The target was a DUF4352 domain-containing protein from Pseudomonadota, possibly a single domain of it. Its site consisted of β-strands and adjoining loops, with both hydrophobic and charged side chains.

Target sequence: MNSIRPAMAACALGAMLTLASVASPAWAQTANDASAAKPLATGLTETGSAEGQVVEAVRSGDILTLKIRFKPLVPNKTEMVYSQITQEDYENSFYVIAGNKKHLLLKDSNDKPLTNPKLMLRASKDAPIAGAWQGKFPAPPKDITEVSLTIPGVETFDAIKITDR

Starting minibinder, 78 residues: MDKKKRERILKKLENLSEDDQEFVESQVEDLDESSALLALEAYYYDPEEDNDDPLYEEGSKDRKFKSFEELVEFLKSQ

A model of the two together, with the target as the first chain:
């Protein structure tokens, strides 16, 4: 009884089946997710259900634009971070600190702050983020390269590096 | 309105489950048009594709979107 080798079992496997398709899709998916960029700063929501991640801080002309994505930390959790912006909230709860100056949100021609008028976060089991926020502020002087950001219901974001565009 | 951003967001909205449609509807149902579009832009922000061009343009109407379907039809008409 000879050594029957399934000898060429390997011939079918080969190379072809594993090479081409697997590697590419995997890293493309990864590039689409949280590993794409380091956040400029982070802060937990008041309940701890999500982590705010500053993904953009751009100064262009007289405007500083800040953008946050919220990564869910608790599955299937909903959190109302704020439900409206009262005048008191506008004056006291949304601001940037740049050097020794405090900057409030810019407003449009209808006197509405240039930000989300409410912020509700919802973790979905299939989504990478629970929500997002953006706000526009007066640009600080050009020699200021870092700011902090405070919004209601989230830990203050510190040491946000500004990109000029 | 930035055409590229609008089309990307519209595609995402058209593929939402009923539960996610209800979530988006709840985000905009009490907002006027400009506020709803600002919130929508922030929610669907894509750091690799988006630039500083806004989805919302100043001078938008004061109307409110009454449903998810109305929001989608608005974006299609732009």
């Amino acid at each position: 009884m000879n050594s029957i080798r399934p000898a060429m079992a390997a011939c079918a496997l080969g190379a072809m089946l594993t090479l081409a398709s697997v590697a590419s899709p995997a890293w493309a998916q990864t590039a689409n997710d949280a590993s794409a960029a380091k956040p400029l700063a982070t802060g937990l929501t008041e309940t701890g259900s999500a982590e705010g991640q500053v993904v953009e801080a751009v100064r262009s002309g007289d405007i500083l634009t800040l953008k946050i994505r919220f990564k869910p930390l608790v599955p299937n959790k909903t959190e109302m971070v704020y439900s409206q912006i009262t005048q008191e909230d506008y004056e006291n709860s949304f601001y940037v600190i740049a050097g020794n100056k405090k900057h409030l949100l810019l407003k449009d021609s209808n006197d509405k702050p240039l930000t989300n008028p409410k912020l509700m976060l919802r973790a979905s089991k299939d989504a990478p983020i629970a929500g997002a926020w953006q706000g526009k502020f007066p640009a600080p002087p050009k020699d200021i390269t870092e700011v902090s950001l405070t919004i209601p219901g989230v830990e203050t974001f510190d040491a946000i590096k500004i990109t000029d565009r | 309105m930035d055409k590229k951003k609008r089309e990307r967001i519209l595609k995402k909205l058209e593929n939402l489950s009923e539960d996610d449609q209800e979530f988006v509807e709840s985000q905009v149902e009490d907002l006027d048009e400009s506020s709803a579009l600002l919130a929508l832009e922030a929610y669907y922000y894509d750091p690799e594709e988006d630039n500083d061009d806004p989805l919302y343009e100043e001078g938008s109407k004061d109307r409110k979107f009454k449903s998810f379907e109305e929001l989608v039809e608005f974006l299609k008409s732009q």

All structures and effects on binding here came from computation, not laboratory measurement. Each variant was built on the incumbent, the best design up to that point. Residues numbered above 100 belong to the target, and the rest to the binder unless stated.

## Variant 1

The p.Ser35Gln + p.Tyr45Arg variant looked like a worse binder than the incumbent in prediction, and had no reliable pose. Ser35 had rested against Pro117, while Tyr45 packed on the target's Val55 and Lys67 and hydrogen-bonded to its Glu56. Arginine beside that lysine may have been unfavorable, or glutamine too long at 35.

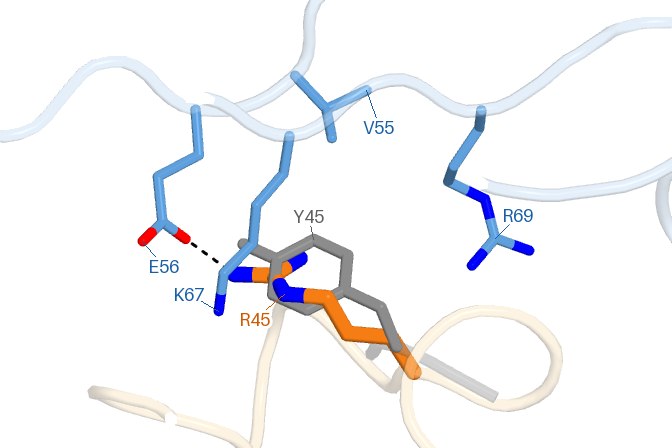
The p.Tyr45Arg edit by target Val55, Glu56, Lys67 and Arg69, with the old side chain gray, the new orange and target residues blue. These views use one predicted model apiece and draw its polar contacts as dashes; only those that persist from model to model count as bonds in the text.

## Variant 2

Adding p.Asp20Asn + p.Ala39Asn + p.Glu41Lys + p.Ala42Gln was expected to weaken binding. No trustworthy placement emerged. The edits neutralized Asp20's salt-bridging carboxylate at Arg122, reversed the charge facing Gln134, and enlarged two alanines, Ala39 grazing Asn116 and Ala42 lying on Trp133 and Gln134. Their effects were inseparable.

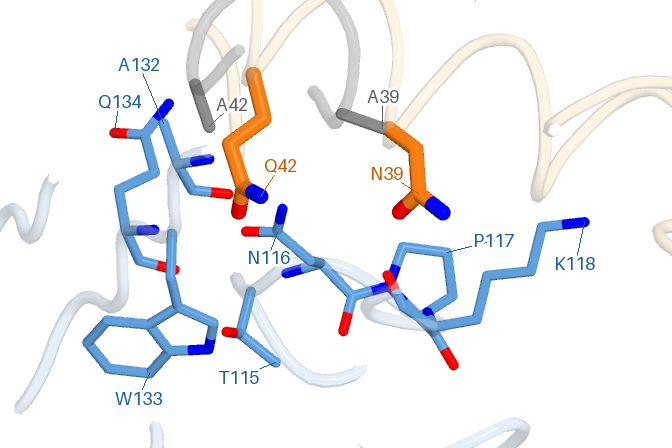
The p.Ala42Gln and p.Ala39Asn edits on the earlier pose, near Asn116, Trp133 and Gln134.

## Variant 3

The p.Ser34Ile substitution reduced predicted affinity and left the docking uncertain. Ser34, in helix 3, had made no steady target contact, so the contacts offered no explanation.

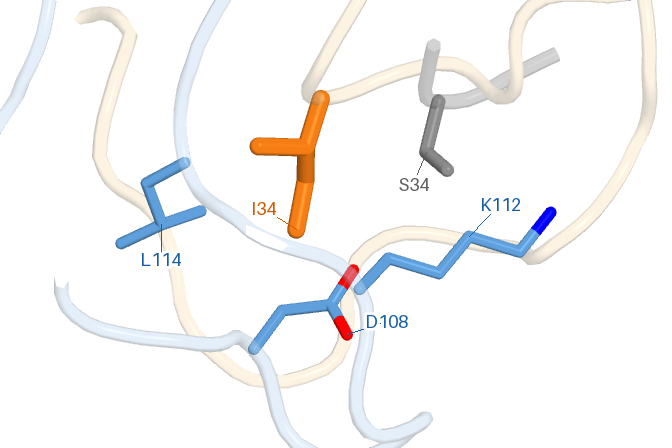
The p.Ser34Ile edit near Asp108, Lys112 and Leu114.

## Variant 4

The p.Leu31Ile variant was modelled as a far better binder and became the incumbent. Both side chains packed on Pro117 from the loop between helices 2 and 3. Elsewhere, Glu29 gained a backbone hydrogen bond to Lys118, and Tyr43 packed on Ala132. Isoleucine's β-branch may have steadied the loop in a shape that suited the target.

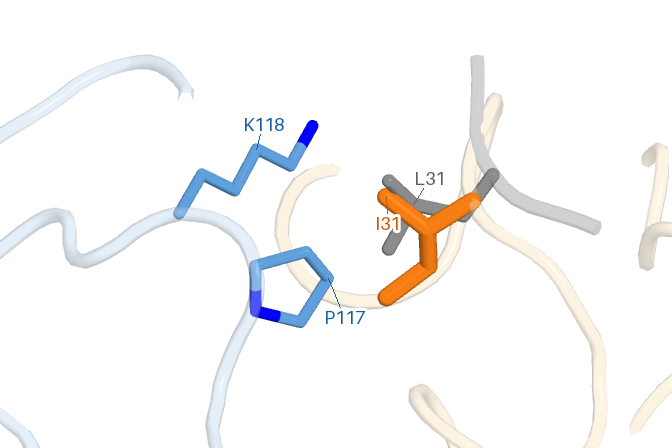
The p.Leu31Ile edit beside Pro117 and Lys118.

## Variant 5

Introducing p.Glu41Leu was predicted to make binding much weaker, with no dependable pose. Glu41, in helix 3, had hydrogen-bonded to Gln134. A leucine side chain cannot do that, which suggested that this spot needed a polar partner.

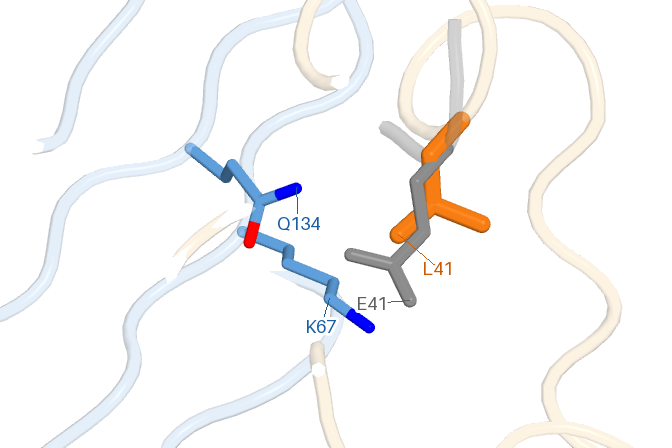
The p.Glu41Leu edit on the earlier pose, near target Lys67 and Gln134.

## Variant 6

The p.Phe23Val + p.Glu29Leu + p.Ile31Leu + p.Glu41Gln combination sharply reduced computed affinity, and the binder found no settled position. It removed the ring packed on Met120 and Arg122, undid the isoleucine on Pro117, and neutralized the glutamates facing Lys118 and Gln134. Any of these could have contributed.

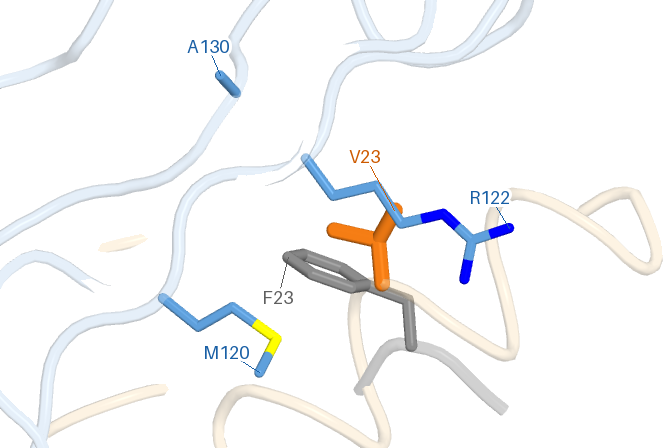
The p.Phe23Val edit near Met120, Arg122 and Ala130.

## Variant 7

The p.Phe23Lys + p.Ile31Ser variant looked like a far worse binder in the model, which could not place it confidently. Hydrophobic side chains on Met120 and Pro117 both became polar, and lysine may also have been repelled by Arg122.

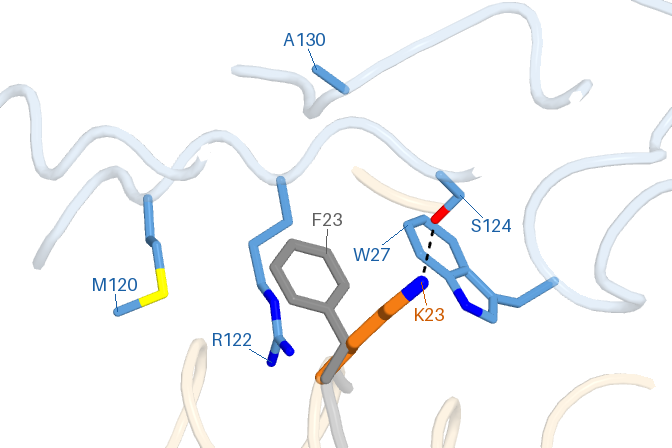
The p.Phe23Lys edit near Met120, Arg122, Ser124 and Ala130.

## Variant 8

Adding p.Leu16Ala + p.Glu29Lys + p.Ser34Ile + p.Leu75Phe was expected to tighten binding, and all four were carried forward. Ile34 packed on Asp108, and Asp19 gained a hydrogen bond to Ser124. Lys29 only brushed Lys118, where Glu29 had made a backbone hydrogen bond, and positions 16 and 75 still lacked steady target contacts. Since p.Ser34Ile alone had fared worse in the starting design, its effect apparently depended on context, and no single edit could be credited.

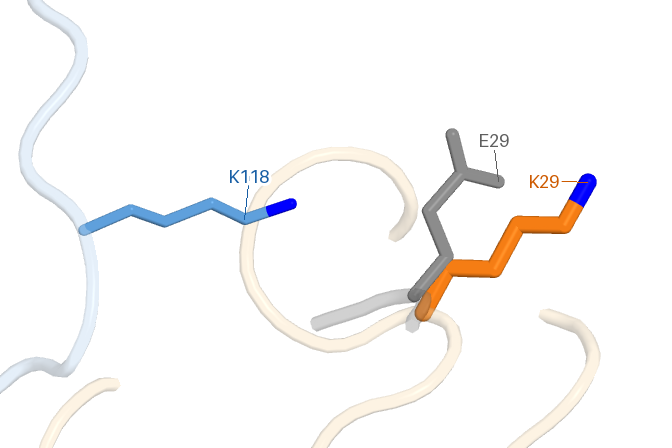
The p.Glu29Lys edit beside Lys118.

## Variant 9

The p.Phe23Tyr + p.Asp32Pro pair enhanced predicted affinity and gave the next incumbent. Tyr23, in helix 2, kept phenylalanine's packing on Met120, Arg122 and Gly131 and added hydrogen bonds to the backbone of Met120 and Ala130. Gln27 also packed on Met120 and bonded to its backbone, while Leu38 lost Thr115.

Pro32 had no steady contact, giving up a salt bridge to Lys112 but also an awkward approach to the like-charged Asp108. The new hydroxyl, that relief or a stiffer loop could each have helped.

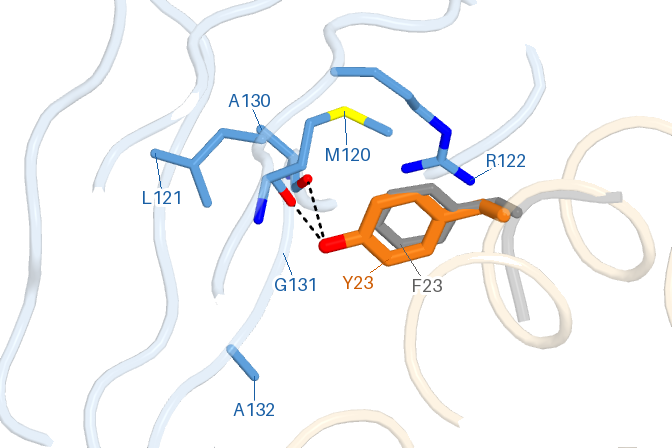
The p.Phe23Tyr edit among Met120, Arg122, Ala130 and Gly131.

## Variant 10

The p.Ser35Asp + p.Leu38Met + p.Glu41Gln + p.Asp52Glu variant came out as a far worse predicted binder, without a credible pose. The edits put a charge against Pro117, replaced the leucine packed on Leu114 and Gln134, and altered Gln134's hydrogen-bond partner. Position 52, which had packed on Arg165, stayed acidic despite the target's nearby Glu56. Disturbance along helix 3 seemed a plausible cause.

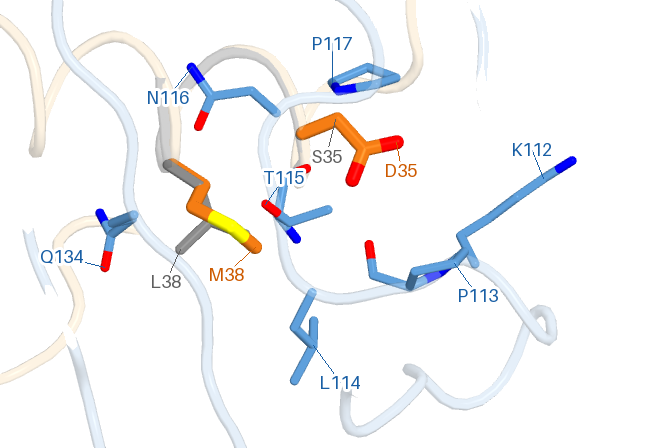
The p.Leu38Met and p.Ser35Asp edits on the earlier pose, near Leu114, Pro117 and Gln134.

## Variant 11

Adding p.Asp19His + p.Gln27Ser + p.Leu38Tyr + p.Ala42His was expected to weaken binding greatly. The complex was too uncertain to interpret. Asp19 had bonded to Arg122 and Ser124, and Gln27 to Met120. Rings at 38 and 42 may have been too bulky where leucine had met Leu114 and alanine had lain against Ala132, Trp133 and Gln134.

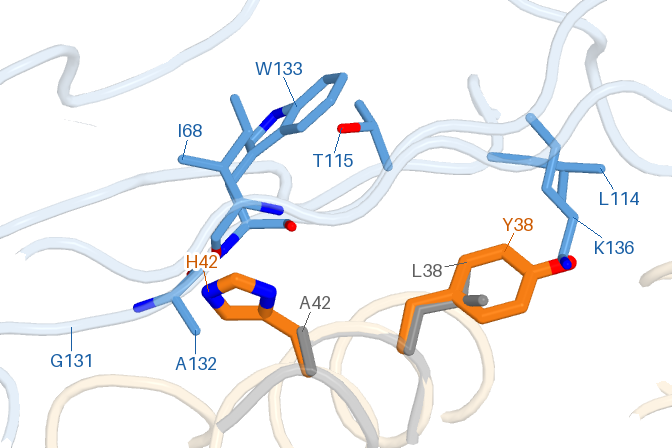
The p.Ala42His and p.Leu38Tyr edits on the earlier pose, near Leu114, Ala132 and Trp133.

## Variant 12

The p.Asp19His + p.Ser26Asp pair was roughly neutral for predicted affinity and was not kept. His19 merely packed on Arg122 and Ser124, where aspartate had bonded to both. Asp26 retained the backbone hydrogen bond to Lys118, packed on Met120 and formed its own salt bridge to Arg122. That perhaps offset the losses, which included the bonds from Asp20 and Tyr43 to Arg122 and from Asp50 to Arg165.

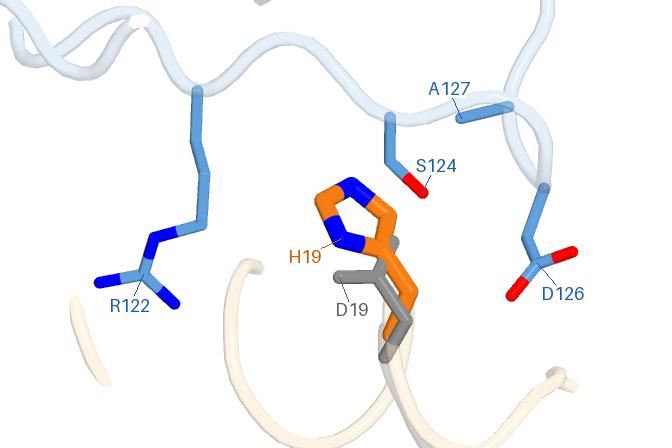
The p.Asp19His edit near Arg122, Ser124, Asp126 and Ala127.

## Variant 13

The p.Ser26Ala + p.Tyr43Arg variant was modelled as a far worse binder than the incumbent. Ala26 preserved the backbone bond to Lys118. Tyr43 had hydrogen-bonded to Arg122 and packed on Ile129, Gly131 and Ala132, whereas arginine scarcely reached those three. The pose shifted, breaking the bonds from Asp19 to Ser124, Asp20 to Arg122 and Tyr23 to Ala130. Trading a ring for a positive charge near Arg122 was the likelier cause, though it was not isolated.

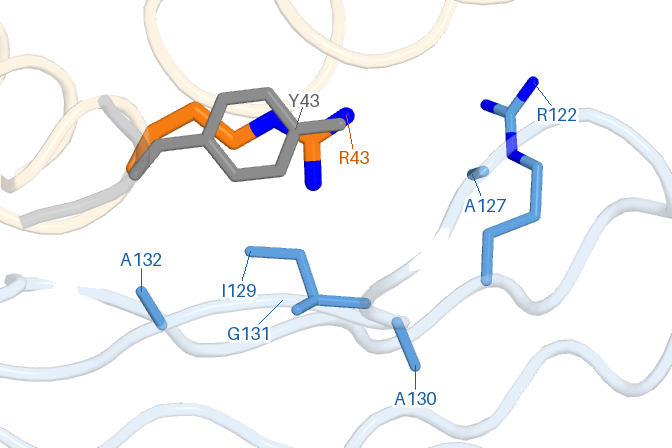
The p.Tyr43Arg edit near Arg122, Ile129, Gly131 and Ala132.

## Variant 14

Adding p.Ile34Met + p.Ser60Gln made little difference to expected binding, so the incumbent stayed. Met34 kept the packing on Asp108 and also reached Leu114, while Gln60 grazed Asn110 from a loop position previously out of contact. Tyr45 switched its hydrogen bond from the backbone of target Val55 to target Glu56. The extra reach apparently added little.

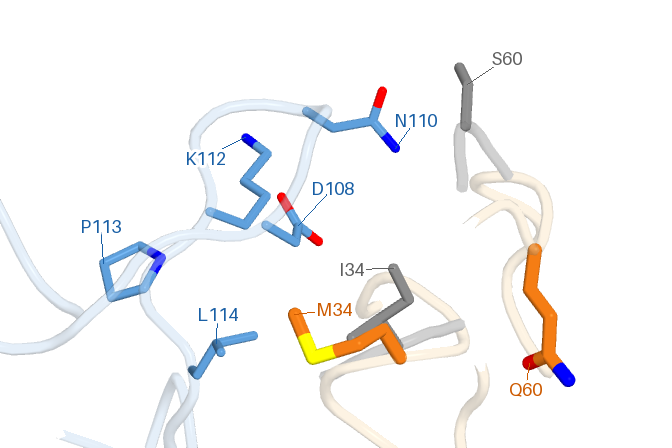
The p.Ile34Met and p.Ser60Gln edits near Asp108, Asn110 and Leu114.

## Variant 15

The p.Asp19Asn + p.Ser26Met + p.Ser35Lys + p.Ser60Ala combination greatly reduced computed affinity and yielded no reliable complex. Asp19 lost its charge with no new acid to serve Arg122, and long side chains replaced the serines at Lys118 and Pro117. Ser60 had lacked steady contacts, making it the least obvious suspect.

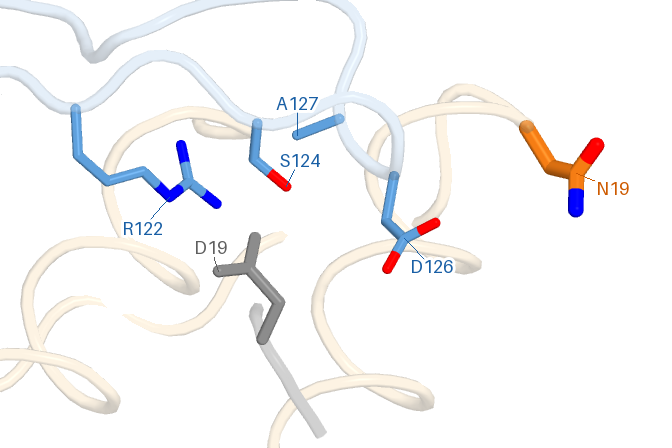
The p.Asp19Asn edit on the earlier pose, near Arg122, Ser124 and Asp126.

## Variant 16

The p.Asp20Thr variant looked neither better nor worse in prediction and was not adopted. Threonine gave up the salt bridge to Arg122 and only skimmed Asp126 and Ala127, and Tyr43 lost its bond to Arg122. Ser17 packed on Asp126, while Asp19 added a backbone hydrogen bond to Arg122 but neared the like-charged Asp126. Asp20's bridge thus seemed dispensable with Asp19 present.

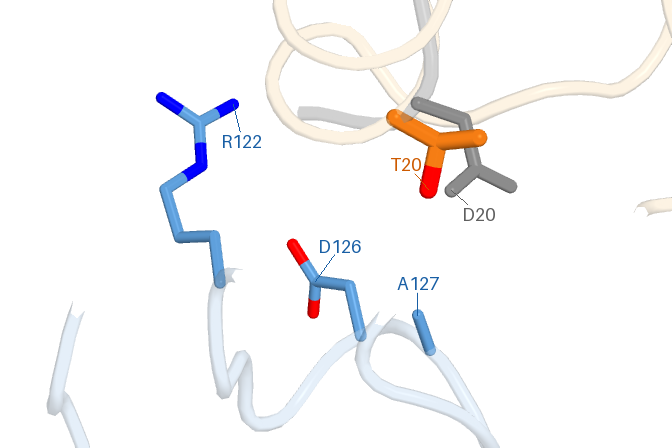
The p.Asp20Thr edit near Arg122, Asp126 and Ala127.

## The final design and the target's preferences

Variant 9 was the best design, predicted to bind far better than the start and with a confidently modelled interface. It carried p.Leu16Ala + p.Phe23Tyr + p.Glu29Lys + p.Leu31Ile + p.Asp32Pro + p.Ser34Ile + p.Leu75Phe.

Final sequence: MDKKKRERILKKLENASEDDQEYVESQVKDIPEISALLALEAYYYDPEEDNDDPLYEEGSKDRKFKSFEELVEFFKSQ

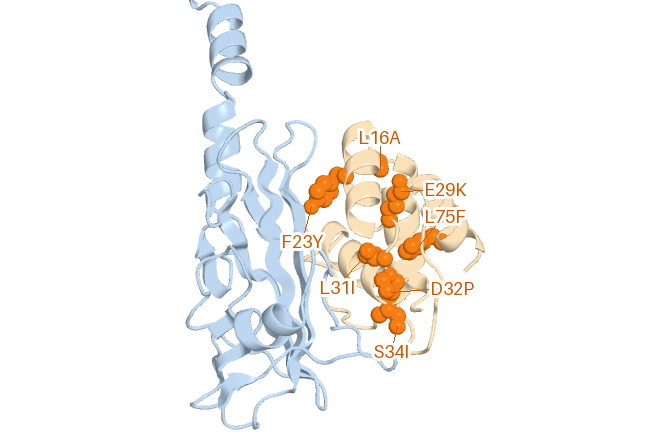
The final complex, with the target pale blue, the binder pale orange and side chains changed from the start as orange spheres.

The predictions favored isoleucine at 31 against Pro117 and a hydrogen-bonding glutamate at 41 facing Gln134, the two preferences isolated by single edits. On evidence from combined edits, they favored tyrosines at 23 and 43 to pack along Met120, Arg122 and Ile129 to Ala132, and an acid within reach of Arg122, though its position could vary. Ser35 and Ala42 were best left small, Leu38 kept against Leu114, and Tyr45 kept against the target's Val55 and Lys67. Position 34 accepted isoleucine or methionine in the later designs.

The changes to avoid were those that accompanied weaker predicted binding: a hydrophobic residue at 41, positive charge in place of the rings at 23, 43 or 45, and added bulk at 35, 38 or 42.